# An antibody against the sulfur carrier protein ThiS

A lone phenylalanine sits just ahead of the glycine-rich tail of ThiS, a sulfur carrier protein from Veillonella. The starting antibody Fv surrounds this ring and reaches the neighboring strands. All structures and binding effects here come from computation, not experiment.

Target sequence: MVRLLVNGNSVEIAEPISLAHWLESKGYGIKTVAVELDGTIVGPEAYEAIILSDGMQIEVVSFVGGG

Starting design: VH: EVQLVQSGAEVKKPGESLKISCKGSGYTSRRLLIGWVRQMPGKGLEWMGLIIPYFGVIEYSPSFQGQVTISADKSITTAYLQWSSLKASDTAMYYCARMLTVLGDGLESWGQGTLVTVSS VL: DIVMTQTPLSSPVTLGQPASISCRSSQSLLWNDEYNLLSWLQQRPGQPPRLLIYEASNRASGVPDRFSGSGAGTDFTLKISRVEAEDVGVYYCMQRLQLPRTFGGGTKVEIK

In silico complex, binder last:
């Protein structure tokens, strides 16, 4: 079980998944969001390689629906 | 509460440059989205584009791509809309607004508008 | 681009009577099977636009309950149950599903 802080709210996911996969599972288009992970702005080129782990803090803004 | 204060009205001639501003008061938010909207005299609203200053994201409506520049200052408290060479057809009211994102904070507020008049 | 079509263009209304404004989008505004990403804005004479309704049916803070929004998918309605003098202005629908965000052409509400 992975516990995250997303936009200041506690979120749990059953298994570690990539940031790209998680964003898609929430309906985000990965080219239409902006993400900060643990205080660092990350670009879409990194989303597939980042595996969400316990205690991560995410700020995400979607400026449209789906991608 | 974010209040948006825009720069004052402008009277310009074709070919001149112009930079108008939209200053937010209150706290800088990482998820602050500022949209720019044009309203030509007696006409409806037109989306020009947006900026998310904290993330450095800028998106233009295709109709305005290459026609204007959207930017923000380094303190991310002021957004700008600028033209390198104004045309008479740029005469309009220009609004900035703190806009809703898809999963944003649910608050939207609009600046008072900046009237730009371009005439020879 | 998503085309937003508003009707009527003008809605003259007797004070105290209802008004109804229609907005139709060229494609569904439903996002994530949960939210219809449609806003209604009010622009009083000489003023900037003001958010009235977001996500098709949610009233923004400070908006009187005589304003209500309904609809889903491609068809949306703004209703004013009892029009007051302060409700005079132009009402716009706006979609925020896609960029560019797009507006309806506006509906002028006036007292006859």
């Amino acid at each position: 079980m992975v516990r995250l802080l997303v936009n200041g709210n506690s979120v749990e996911i059953a298994e570690p998944i990539s940031l790209a996969h998680w964003l898609e599972s929430k309906g985000y288009g990965i080219k239409t969001v902006a993400v900060e992970l643990d205080g660092t702005i990350v670009g879409p080129e990194a989303y597939e390689a980042i595996i969400l782990s316990d205690g991560m803090q995410i700020e995400v803004v979607s400026f449209v629906g789906g991608g | 509460e974010v209040q948006l204060v825009q720069s004052g009205a402008e009277v310009k001639k074709p070919g001149e440059s112009l930079k108008i501003s939209c200053k937010g008061s209150g706290y800088t938010s990482r998820r602050l989205l500022i949209g720019w909207v044009r309203q030509m005299p007696g006409k409806g609203l037109e989306w020009m584009g947006l900026i998310i200053p904290y993330f450095g994201v800028i998106e233009y409506s295709p109709s305005f791509q290459g026609q204007v520049t959207i930017s923000a200052d380094k303190s991310i408290t002021t957004a700008y809309l600028q033209w390198s060479s104004l045309k008479a057809s740029d005469t309009a009211m220009y609004y900035c607004a703190r806009m809703l994102t898809v999963l944003g904070d649910g608050l939207e507020s609009w600046g008072q508008g900046t009237l730009v008049t371009v005439s020879s | 681009d998503i085309v937003m079509t508003q009707t009527p263009l003008s809605s003259p209304v007797t004070l105290g009577q209802p008004a109804s404004i229609s907005c139709r989008s060229s494609q569904s505004l439903l996002w994530n099977d949960e939210y219809n990403l449609l806003s209604w804005l009010q622009q009083r004479p000489g003023q900037p636009p003001r958010l009235l309704i977001y996500e098709a049916s949610n009233r923004a803070s400070g908006v009187p309950d005589r304003f209500s929004g309904s609809g889903a998918g491609t068809d949306f309605t703004l209703k004013i149950s009892r029009v007051e003098a302060e409700d005079v202005g132009v009402y716009y629908c706006m979609q925020r599903l896609q960029l560019p965000r797009t507006f309806g052409g506006g509906t002028k509400v006036e007292i006859k």

Antibody residues carry HC (heavy chain) or LC (light chain) and are numbered sequentially along each chain. Unprefixed residues belong to the target.

## LC L97→Y and LC Q98→E

In CDR-L3, LC L97 forms a backbone hydrogen bond with G65, while LC Q98 grazes V64. Where does this mutant stand relative to the starting design? Ahead in predicted binding, so it becomes the running best.

LC Y97 keeps that bond, adds another to G66 and packs against it, while LC E98 only brushes the tail. The firmer hold on G66 may explain the gain, though neither replacement is tested alone.

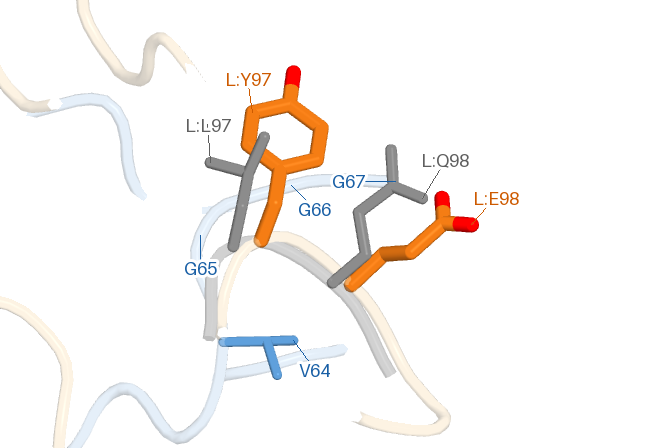
LC L97→Y and LC Q98→E beside V64 to G67, with old side chains gray, new ones orange and target residues blue. Here and below, any dashes link polar atoms that lie close in one sampled model; the description keeps to bonds found in a majority of the models.

## HC Y54→F and HC T101→N

HC Y54 in CDR-H2 hydrogen-bonds to E36 and lies against E36 and I41; HC T101 in CDR-H3 skims V61 and S62. Is this mutant a weaker binder than the running best? Yes, it is predicted to be far weaker.

HC F54 retains only the E36 packing. HC N101 meets V61, but neighboring HC V102 loses its S62 backbone bond and its packing. Both the missing hydroxyl and the disturbed loop could contribute.

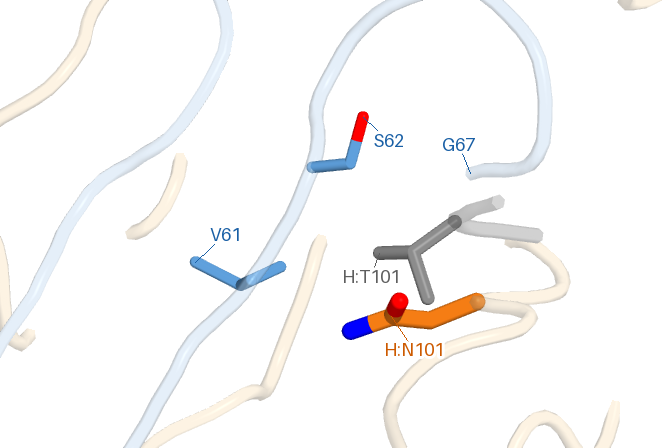
HC T101→N with target V61, S62 and G67.

## HC L50→F

HC L50 in CDR-H2 rests against F63. Does an aromatic ring improve the fit? No, modelled binding is about the same, and leucine stays.

HC F50 still touches F63, but HC L33 no longer does, and contacts with S62 and G27 also lapse. The extra bulk seems to bring no net benefit.

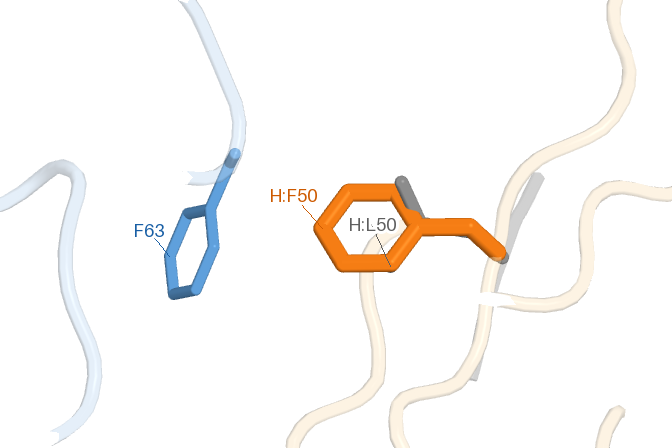
HC L50→F beside target F63.

## HC I52→F and LC E98→Y

HC I52 in CDR-H2 also borders F63, while LC E98 lightly touches the tail. Are these replacements bad news for binding? Yes, predicted binding suffers.

HC F52 reaches V61 as well as F63, and LC Y98 lies against G66 and G67. These added contacts do not explain the decline.

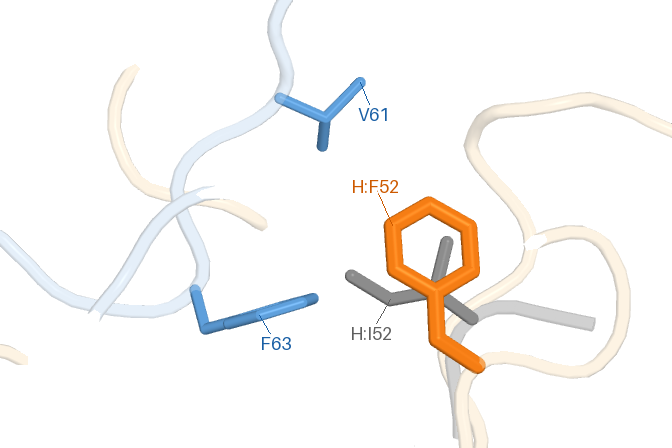
HC I52→F with target V61 and F63.

## HC I52→L

HC I52, against F63, now changes alone. Where does leucine place the design? Ahead in computed binding, making this the new running best.

HC L52 contacts both V61 and F63, and HC R31 gains a hydrogen bond to the N7 backbone. Moving the side chain's branch outward probably improves the fit without adding bulk.

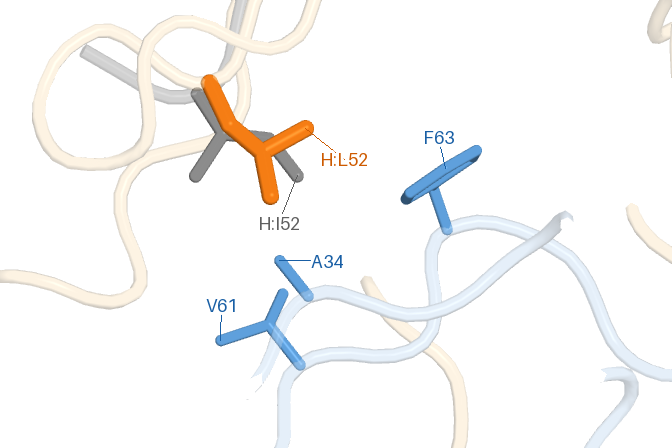
HC I52→L among target A34, V61 and F63.

## HC R31→Q and HC F55→W

HC R31 in CDR-H1 forms a salt bridge with target E59, bonds to N7 and touches V61. HC F55 in CDR-H2 covers A34, V35, E36, I41 and V61. Does this mutant bind less well than the running best? Yes, according to the prediction.

HC Q31 bonds to the V60 backbone but gives up the salt bridge. HC W55 covers the same patch plus target E59, while HC Y54 loses I41 and HC L50 loses F63. Lost charge pairing or crowding may be responsible.

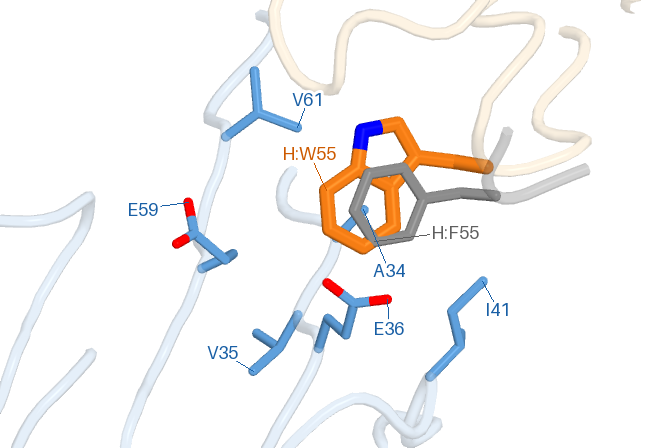
HC F55→W over target A34, V35, E36, I41, E59 and V61.

## HC F55→H and LC E98→I

HC F55 spans that largely nonpolar patch, whereas LC E98 just grazes V64 and G66. Do these replacements improve complementarity? No, modelled binding worsens sharply.

HC H55 keeps only A34 and V61, LC I98 remains peripheral, and LC Y97 stops packing against G66. A smaller, more polar ring probably covers the patch poorly.

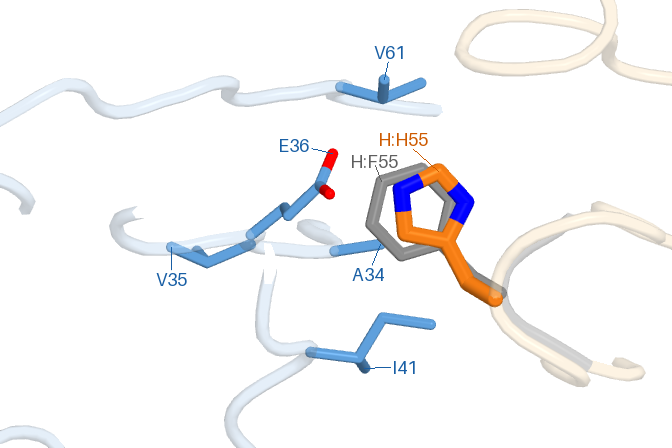
HC F55→H with target A34, V35, E36, I41 and V61.

## HC R30→G and HC F55→K

HC R30 in CDR-H1 forms a salt bridge with E36 and leans on target E59, beside the patch under HC F55. Does this pair spell trouble? Yes, predicted binding falls steeply.

The mutant cannot be placed reliably on the target, so its contacts are unknown. Removing a salt bridge and putting a charge on nonpolar surface are both plausible costs.

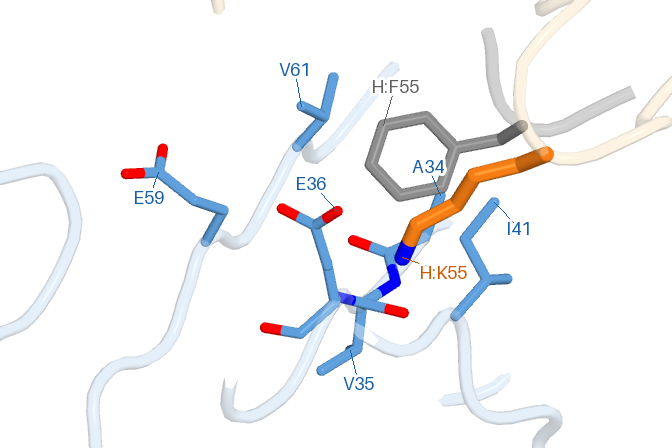
HC F55→K, laid onto the earlier design's pose, with target A34, V35, E36, I41, E59 and V61.

## HC R31→Q and HC Y54→N

HC R31 pairs with target E59, and HC Y54 hydrogen-bonds to E36. How does this mutant compare with the running best? It falls far behind in computed binding.

HC Q31 hydrogen-bonds to N7, E59 and V60 on the target, but HC N54 loses E36 and scarcely reaches I41. Neutral hydrogen bonds apparently cannot make up for losing both the salt bridge and the tyrosine.

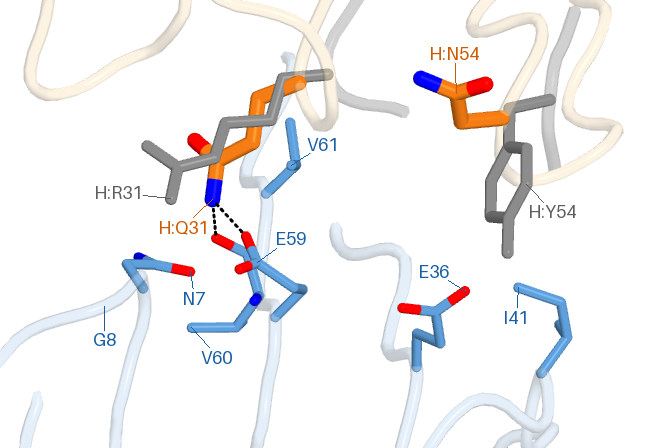
HC R31→Q and HC Y54→N with target N7, E36, I41, E59, V60 and V61.

## HC E59→G and LC R101→E

HC E59 in CDR-H2 flanks F63, and LC R101 in CDR-L3 hydrogen-bonds to the F63 backbone. Is this mutant worse at binding? Yes, it is predicted to be worse.

HC G59 makes no lasting contact, and LC E101 touches V64 instead. Although LC R96 takes over the backbone bond, HC R31 loses V61. A less complete enclosure of F63 may contribute.

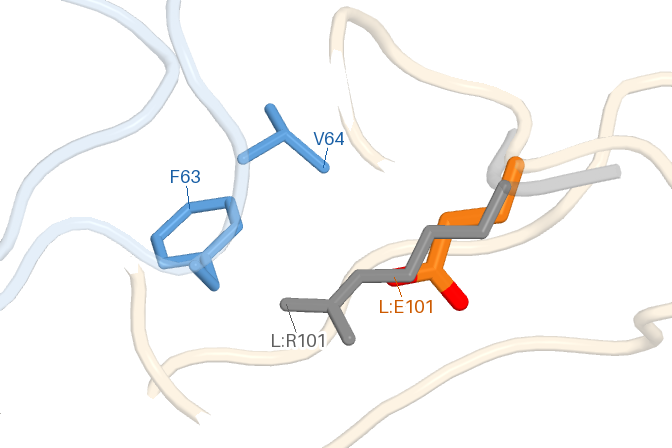
LC R101→E beside target F63 and V64.

## HC R31→K and LC Y97→F

HC R31 engages target N7, E59 and V61, while LC Y97 holds G65 and G66. Do these conservative replacements improve the interface? No, modelled binding is much worse.

HC K31 keeps only V61, and LC F97 only the G65 bond. New packing by HC L103 on Y28 and V60 apparently cannot compensate. Lysine may lack the reach and bonding geometry of arginine, though either replacement could be costly.

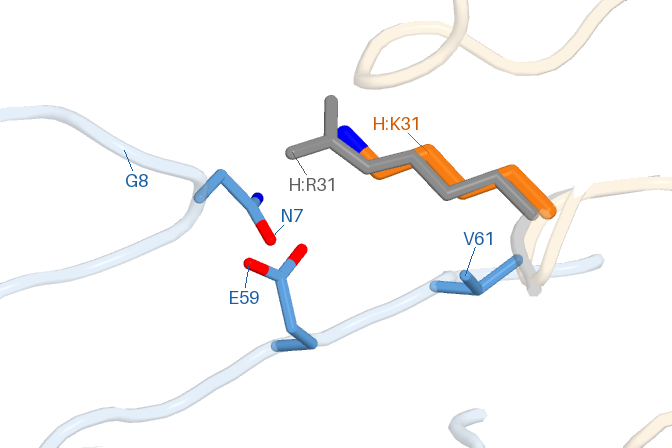
HC R31→K with target N7, G8, E59 and V61.

## LC Y97→I and LC E98→K

LC Y97 bonds to the backbone of G65 and G66, while LC E98 brushes V64 and G66. Is changing both bad news? Yes, expected binding drops.

Both new residues merely skim the tail, and the two backbone bonds vanish. Isoleucine, branched close to its backbone, may shift the loop out of alignment, but the charge reversal could also matter.

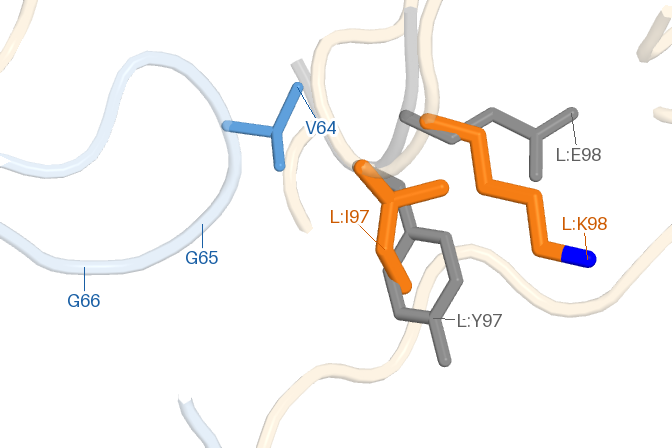
LC Y97→I and LC E98→K along target V64, G65 and G66.

## HC L107→R and LC R96→Y

HC L107 in CDR-H3 has no persistent target contact, and LC R96 in CDR-L3 shares a backbone bond with G65. Where does this mutant stand? Ahead in predicted binding, so both replacements join the running best.

HC R107 likewise makes no stable contact, and LC Y96 keeps the same bond. Meanwhile HC R31 loses its N7 bond and LC Y97 its G66 packing. The contacts leave this gain unexplained.

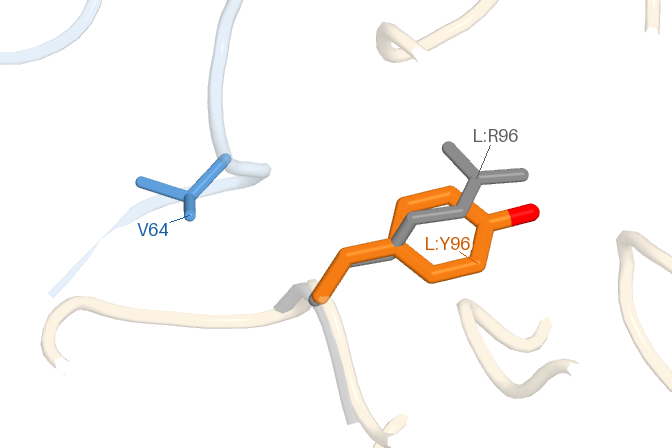
LC R96→Y near target V64.

## HC Y54→A and LC R101→Q

HC Y54 engages E36 and I41, and LC R101 bonds to the F63 backbone. Is this mutant weaker than the running best? Yes, computed binding is far weaker.

LC Q101 preserves its bond and adds V64. HC A54, however, loses E36, while HC R30 parts from target E59 and HC F55 from I41. The tyrosine may help position its neighbors.

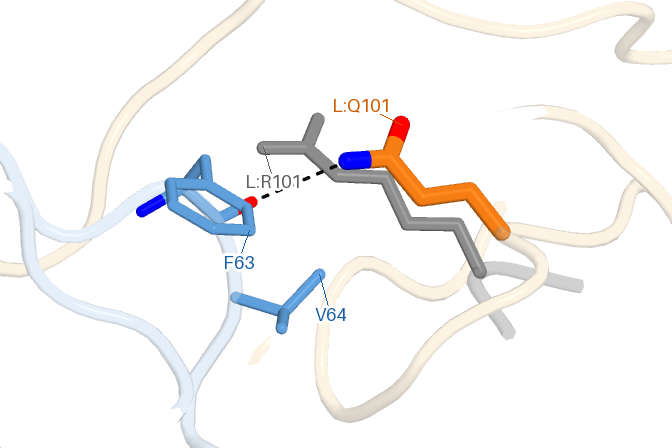
LC R101→Q with target F63 and V64.

## HC L103→G and LC Y97→H

HC L103 in CDR-H3 grazes Y28, and LC Y97 bonds to G65 and G66. Does this pair improve the fit? No, predicted binding is essentially unchanged, and the running best stays.

HC G103 has no lasting contact, while LC H97 keeps both backbone bonds. Those bonds may matter more than which ring sits there.

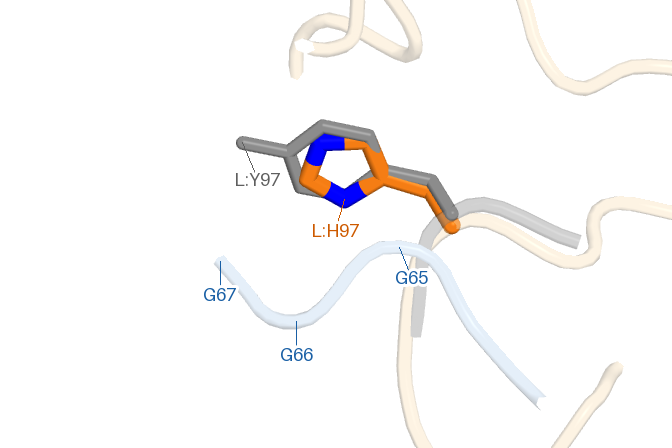
LC Y97→H beside target G65, G66 and G67.

## The final design and what ThiS favors

The best design overall carries HC I52→L, HC L107→R, LC R96→Y, LC L97→Y and LC Q98→E. It has a confidently modelled interface and is predicted to bind far better than the start.

Final design: VH: EVQLVQSGAEVKKPGESLKISCKGSGYTSRRLLIGWVRQMPGKGLEWMGLILPYFGVIEYSPSFQGQVTISADKSITTAYLQWSSLKASDTAMYYCARMLTVLGDGRESWGQGTLVTVSS VL: DIVMTQTPLSSPVTLGQPASISCRSSQSLLWNDEYNLLSWLQQRPGQPPRLLIYEASNRASGVPDRFSGSGAGTDFTLKISRVEAEDVGVYYCMQYYELPRTFGGGTKVEIK

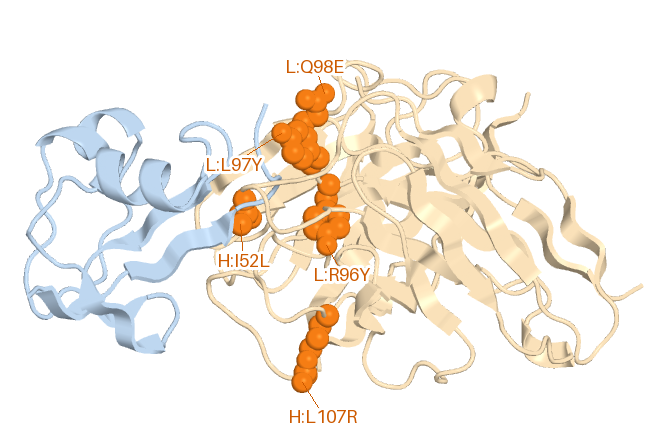
The whole final complex, with the target pale blue, the binder pale orange and side chains that differ from the start as orange spheres.

The predictions favor a snug, mostly aliphatic pocket around F63, formed by HC L33, HC L50, HC L52 and HC V57 and flanked by HC E59 and LC L99. Leucine at HC 52 is the only improvement isolated by a single replacement.

Across the strands, they favor phenylalanine at HC 55 on the nonpolar patch, tyrosine at HC 54 bonded to E36, and arginines at HC 30 and HC 31 facing the target's glutamates. Toward the tail, they favor backbone hydrogen bonds from HC V102, LC Y96 and a tyrosine or histidine at LC 97, with LC R101 bonding to the F63 backbone. HC R107 and LC Y96 are supported only as a pair.

The cautions also come from paired replacements, so individual blame is uncertain. For predicted binding, avoid replacing the CDR-H1 arginines, trimming HC Y54, putting polar or bulkier side chains at HC 55, or disrupting the backbone bonds that hold the glycine tail.